The target is a cytochrome b5 heme-binding domain-containing protein from Deuterostomia.

Target sequence: QKVSQAWWWAPVVPATWEAEENLLTYTGREDQPIYLAVKGVVFDVTSGKEFYGRGAPYNALTGKDSTRGVAKMSLDPADLTHDTTGLTAKELEALEDIFTKVYKAKYPIVGYTARRILNEDGSPNLDFKPEDQPHFDIKDEF

Starting nanobody, numbered sequentially along the chain, as is the target: QVQLQESGGGLVQAGGSLRLSCAASGNPYIFWGMGWYRQAPGKEREFVAAIINGGNTQYADSVKGRFTISRDNAKNTVYLQMNSLKPEDTAVYYCASIIVSYWGQGTQVTVSS

In silico complex, binder last:
């Protein structure tokens, strides 16, 4: 018997708002966690504070969805956004590689942005699928 | 697979100079952000210098004006020119590929007074 994907959405919408509020807040100040988003996925990059923390080279990527900056390998303020309009095939390939081999591989997911989980009208995106991180699943570790 | 090979460390007197090298190989985006960090005994590893997209550079305050990071894209190599060395610069220096979050093995720099 199939359970509707709407079951998975009911508890996620409030958590999405909290994750996005924490994203905006957590840029490495005062021993706070450090969050950034890539492809609408919010990662806790605190363990990478040497790269992302206050004063670190990639701090500019924190506190926001920096998908474009990751894809273009850019810290230009104009590229510190989710917007992938006009990205080349090579940039999109780099984005997917970095997303998978760096962010999903090294940093736990703590939530998703509204843009990833919701349609423009605020209704649940029924095609949403959570990202898989088996290395951070405590049940699989015994 | 990313590989980082540091070289150029050693013993030098205060006021002297050293040039560290880090040869990198692997995926094509490894060079987007490269940096040098250092760790003295009993201390946390600290940022020294980075060179990122477009050749923009960043430096820790403690090394500004004395150290210069540069890169040679044709050789996939990043350099740290260290001038006016002080005993407090003594540390193991690590090359890092920042976007890949990968560390080299480190090279010892010892500055005698």

All structures here are predictions, and every effect on binding is computed from them rather than measured.

The first candidate combines Y29D, G33T and A96L. In the starting binder, Y29 of CDR1 lies against target D97 and I98, G33 grazes target Y58, and A96 of CDR3 rests on target F51. The candidate is predicted to bind much more weakly and is set aside. It has no reliable bound arrangement from which to read new contacts. An aspartate beside target D97 could be repelled, and the two enlarged side chains could crowd the target's aromatic rings, but these effects cannot be separated.

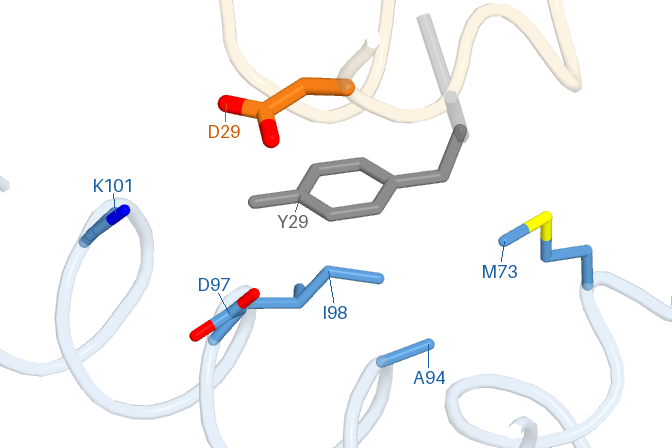
Y29D overlaid on the starting pose near target A94, D97 and I98, with the old side chain gray, the new one orange and target residues blue. Throughout, dashed lines are the polar contacts of just the one model drawn; only those that persist from model to model count as bonds in the text.

W32Y, Q58N and I99P alter all three binding loops. Binder W32 leans on target M73, Q58 touches target P57 and hydrogen-bonds to its backbone, and I99 meets target Y58 and I98. Together the substitutions are predicted to be very harmful, and the complex cannot be modelled with confidence. Proline may distort CDR3, while the shorter asparagine may fall short of the target backbone.

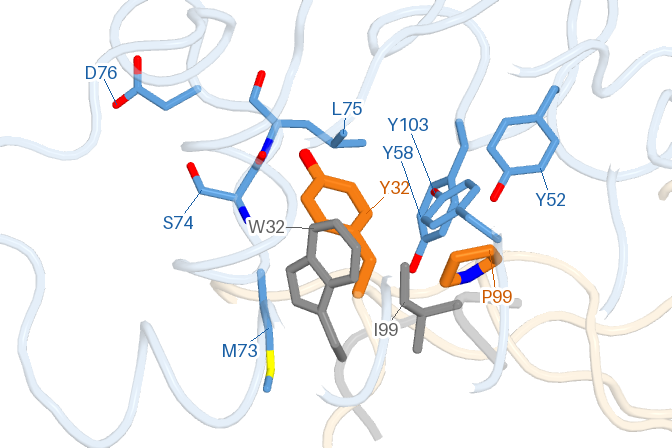
W32Y and I99P overlaid on the starting pose, with target Y58, M73 and L75.

The next candidate carries Y29P, G33S and S101I. Besides the CDR1 contacts with target D97, I98 and Y58, this involves binder S101, which sits against target F51 and K106 and hydrogen-bonds to Y107 and, through its own backbone, to K106. A much weaker binder is expected, with no dependable placement on the target. Isoleucine lacks the serine hydroxyl, and proline removes the tyrosine ring while constraining the loop; either could contribute.

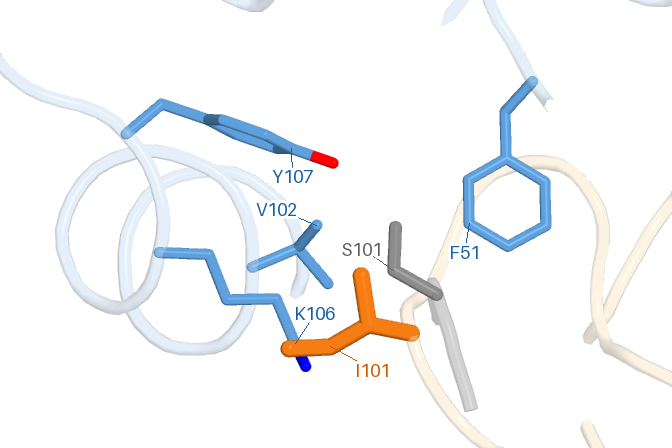
S101I overlaid on the starting pose among target F51, K106 and Y107.

Y29R alone replaces the ring that lies on target D97 and I98. This candidate is predicted to bind far more weakly, and its contacts are uncertain. Although arginine could in principle pair with the aspartate, the result suggests that a broad aromatic face suits this stretch of helix better than a flexible chain of complementary charge.

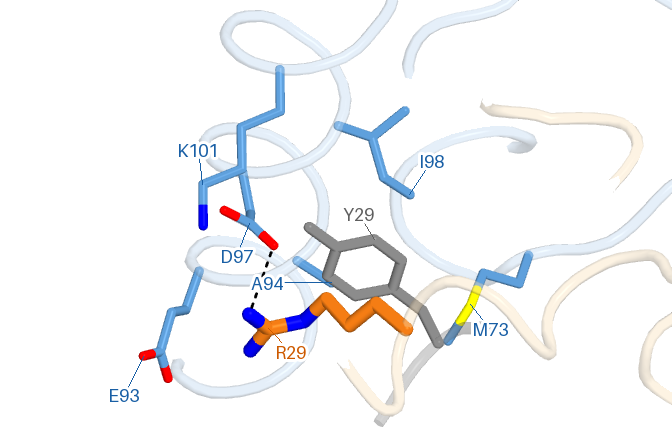
Y29R beside target E93, A94, D97 and I98.

W32Q, I98F and I99F take an aromatic ring out of CDR1 and add two to CDR3. Binder W32 touches target M73, binder I98 nestles among target F51, P57 and Y58, and binder I99 adjoins target Y58 and I98. The combination is predicted to be strongly harmful. No trustworthy complex emerges, perhaps because the phenylalanines are too bulky for spaces that hold isoleucine, though W32Q may share the blame.

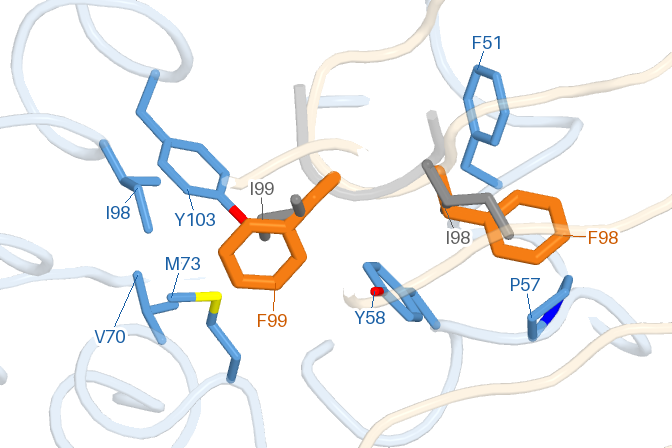
Binder I98F and I99F with target F51, P57, Y58 and M73.

In CDR2, N53V replaces an asparagine that touches target M73 and S74. The candidate is expected to be a weaker binder, so the starting sequence remains the working design. Valine keeps the contact with M73 but not S74, and binder W32 now reaches target A94. A polar amide may suit this target loop better than a branched hydrocarbon.

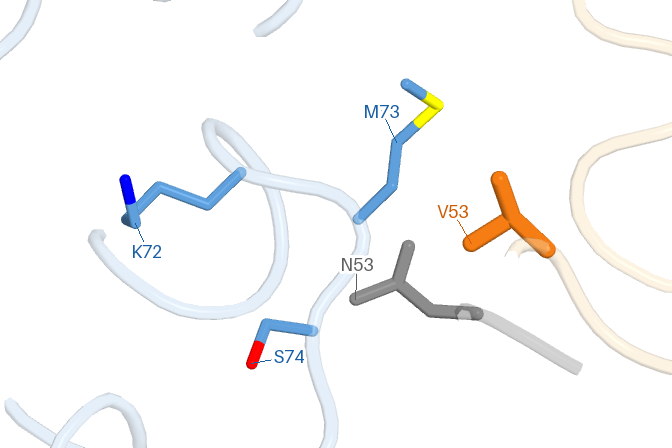
N53V next to target K72, M73 and S74.

I98L changes the shape of the binder side chain that sits among target F51, P57 and Y58. It is predicted to bind more tightly and becomes the working design. Leucine touches the same residues, while binder Y37 loses its contact with target F51, so the contacts alone do not explain the gain. Moving the branch one carbon farther from the backbone may let the same hydrophobic volume fit more comfortably.

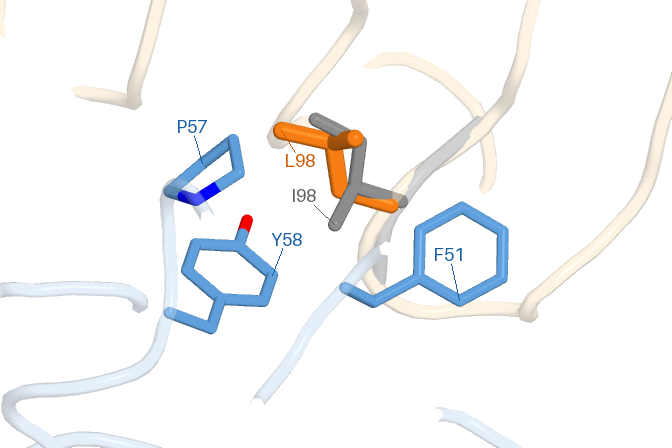
Binder I98L among target F51, P57 and Y58.

With L98 in place, a candidate adds A50L, S97E and Y102I. Binder A50 rests on target P57, while S97 and Y102 only brush target F51. The set is predicted to be harmful and is not kept. L50 still meets P57 and binder Y37 regains F51, but E97 and I102 make no lasting contact, and binder S101 loses its hydrogen bonds to target K106 and Y107. Substitutions on the flanks of CDR3 may shift the loop enough to disturb those bonds.

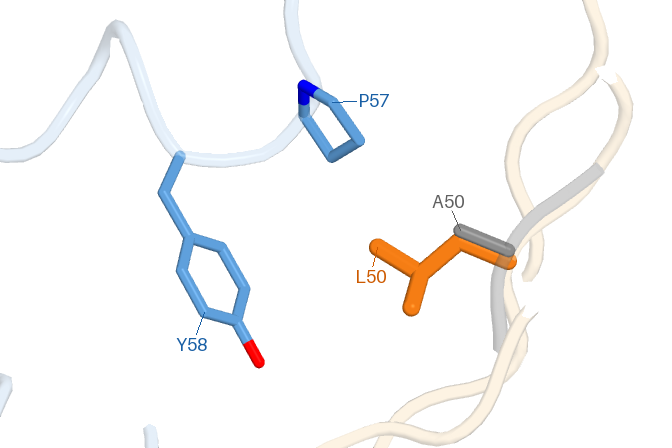
A50L with target P57 and Y58.

A96W puts the largest side chain where a binder methyl group meets target F51. Binding is predicted to be much weaker, and no convincing complex is found. The likely reason is a lack of room, which would also fit the earlier result for the combination containing A96L.

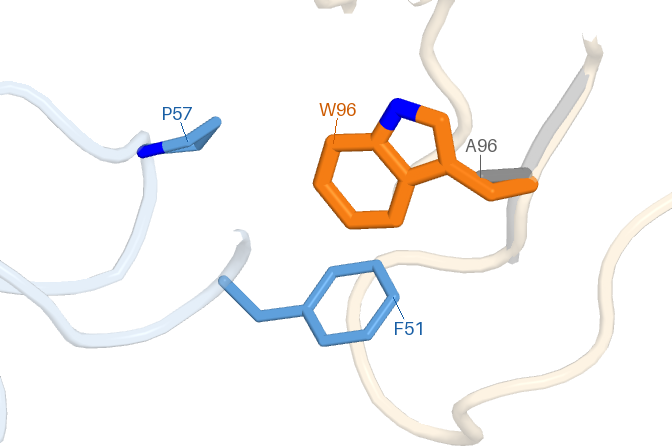
A96W overlaid on the working design's pose near target F51 and P57.

I99L exchanges isomers at the binder position facing target Y58 and I98. It is predicted to be harmless but no improvement, and the working design keeps isoleucine. Leucine holds both contacts, although the backbone hydrogen bond from binder S101 to target K106 disappears. The site seems to accept either aliphatic shape, and losing that bond alone need not be costly.

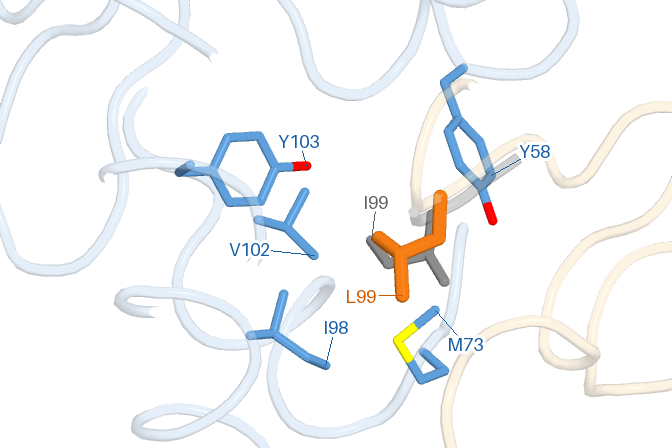
I99L near target Y58, M73 and I98.

Y29G, L98F and S101N come next. In the working design, Y29 lies along target A94, D97 and I98 and hydrogen-bonds to D97; L98 sits among target F51, P57 and Y58; and S101 bonds to target K106 and Y107. The candidate is expected to be a far weaker binder, and its position on the target is unresolved. Glycine strips away the side chain that meets the helix, while the other substitutions enlarge residues that may already fit closely.

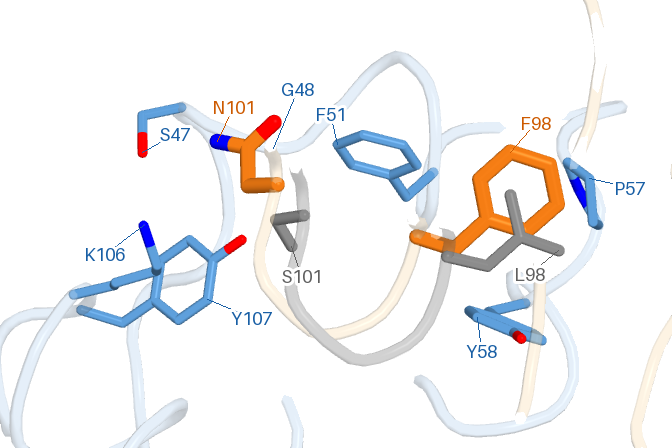
L98F and S101N with target F51, P57, Y58, K106 and Y107.

Another candidate joins W32V and N53F, at binder positions that both touch target M73, with S101V, at the serine bonded to target K106 and Y107. It is predicted to bind much more weakly. With no credible complex to inspect, plausible causes include the missing serine hydroxyl and a poorer fit around the methionine.

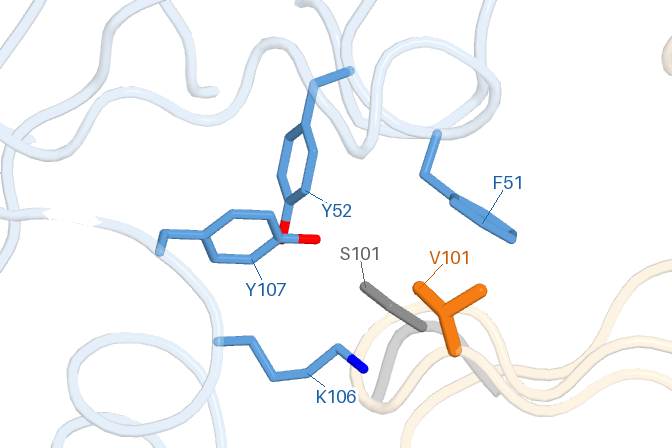
S101V beside target F51, K106 and Y107.

Y29K, W32F and S97L replace the binder's tyrosine on the target D97 helix, its tryptophan on target M73 and a serine that skims target F51. The prediction is for a weaker binder. K29 hardly reaches D97, F32 stays on M73, and L97 finds no stable partner. Binder Y37 regains target F51 and the I99 backbone bonds to target Y58, but S101 loses its bonds to target K106 and Y107. As with arginine, a positive charge seems a poor exchange for the ring at position 29, though the rearrangement of CDR3 may also matter.

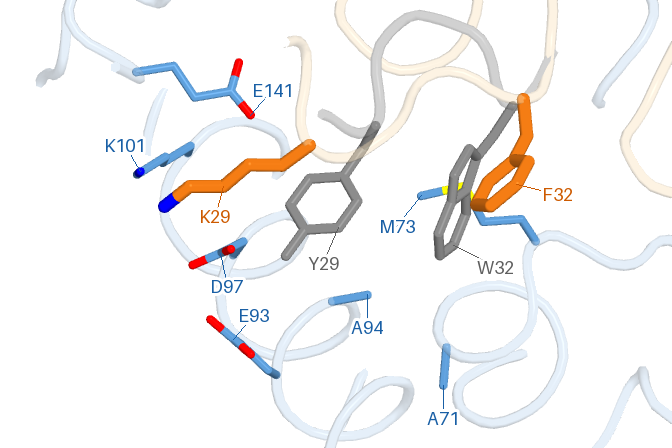
Y29K and W32F near target M73, A94 and D97.

G33T, I99L and S101I are then combined. Binder G33 lightly touches target Y58, I99 contacts target Y58 and I98, and S101 meets target F51, K106 and Y107. The trio is predicted to be very harmful and yields no reliable pose. Because I99L alone is tolerated, suspicion falls on the added bulk at position 33, the loss of serine at 101, or both.

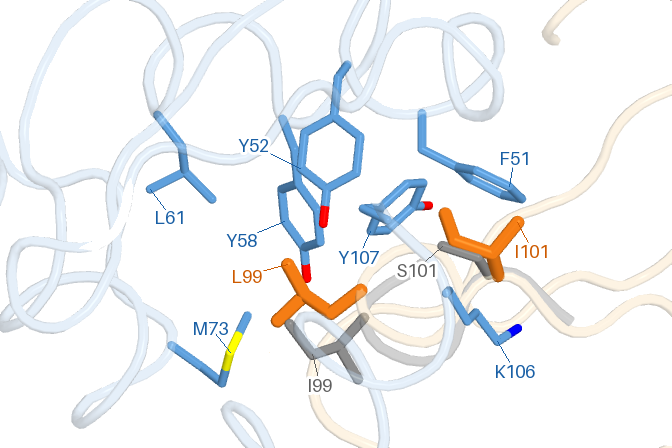
I99L and S101I overlaid on the working design's pose, with target F51, Y58, K106 and Y107.

The following candidate carries I30V, W32K and V100F. Binder I30 has no consistent target contact, W32 leans on target M73, and V100 just reaches target V102 and K106. This candidate is expected to be a stronger binder, and all three substitutions enter the working design. F100 now rests on V102 and makes a backbone hydrogen bond to K106, K32 keeps the contact with M73, and V30 remains without a partner. Binder N27 gains a hydrogen bond to target D97, while Y29 loses touch with target I98. Better coverage of the helix by phenylalanine is an appealing explanation, but no substitution is tested alone.

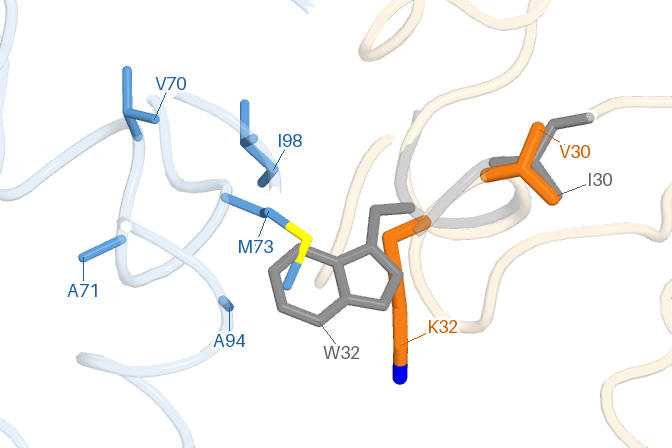
W32K and I30V with target M73, A94 and I98.

On this background, I99F enlarges a binder residue that now touches target Y58, M73 and I98. It is predicted to bind far more weakly, with no well-defined complex. Since leucine is tolerated here, the limit appears to be size and shape: a rigid ring may not fit where a branched aliphatic chain does.

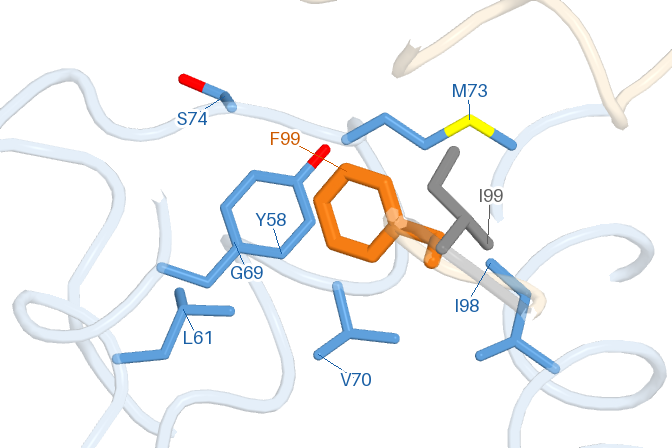
I99F among target Y58, V70, M73 and I98.

N53K replaces an asparagine that, in the working design, touches target M73 and hydrogen-bonds to the backbone of target K72. The substitution is predicted to be harmful. Lysine retains both interactions, so the contacts leave the loss unexplained. Its charge near K72, or the cost of ordering a long side chain, may count against it.

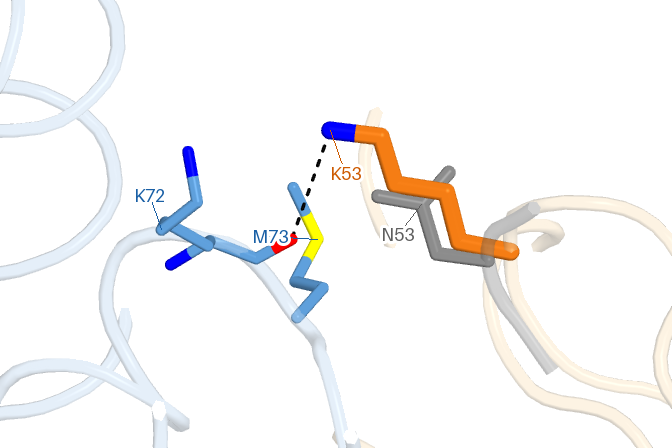
N53K beside target K72 and M73.

Y29L, L98R and I99D alter the binder's tyrosine on target M73, A94 and D97, its leucine on target F51, P57 and Y58, and its isoleucine on target Y58, M73 and I98. A much weaker binder is expected, and it cannot be placed with any certainty. Burying charges against this largely nonpolar surface is probably costly, and losing the aromatic ring may add to the penalty.

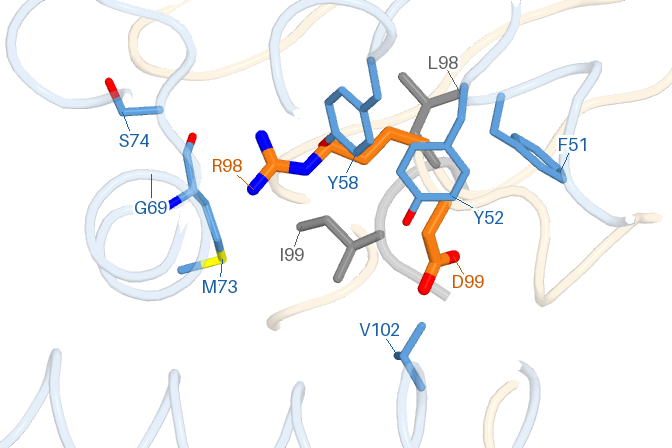
L98R and I99D overlaid on the working design's pose near target F51, Y58 and M73.

The best design overall carries I30V, W32K, I98L and V100F. It is predicted to bind much more tightly than the starting nanobody, with moderate confidence in the modelled interface.

Final sequence: QVQLQESGGGLVQAGGSLRLSCAASGNPYVFKGMGWYRQAPGKEREFVAAIINGGNTQYADSVKGRFTISRDNAKNTVYLQMNSLKPEDTAVYYCASLIFSYWGQGTQVTVSS

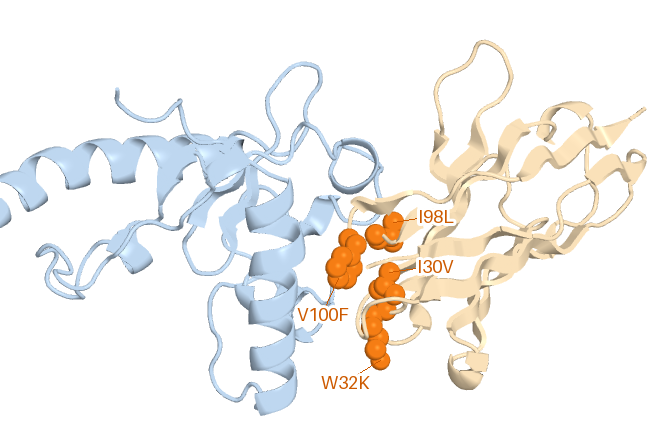
The final complex, with the target pale blue, the binder pale orange and the side chains from I30V, W32K, I98L and V100F as orange spheres.

The predictions favor a binder that covers target F51, P57, Y58 and M73 with closely fitting nonpolar groups. That means leucine at binder position 98, isoleucine or leucine at 99, and a small residue at 96. Beside these, they favor S101 bonded to target K106 and Y107, and F100 on target V102, at least in company with V30 and K32. Tyrosine is preferred at 29 against the target D97 helix, and asparagine at 53 beside target K72 and M73. The framework contributes too, although its contacts are never varied: binder Y37, R45 and W103 gather around target E50, with R45 forming a salt bridge, and F47 joins CDR2 residues A50 and Q58 on target P57.

The clearest things to avoid, each predicted to be harmful alone, are tryptophan at binder position 96, phenylalanine at 99, arginine at 29, and valine or lysine at 53. Charges at 98 and 99, phenylalanine at 98, and replacements of G33, S97 or S101 are also disfavored, though only on the evidence of combinations. At the center of this interface, the predictions favor refining a side chain's shape over adding bulk or charge.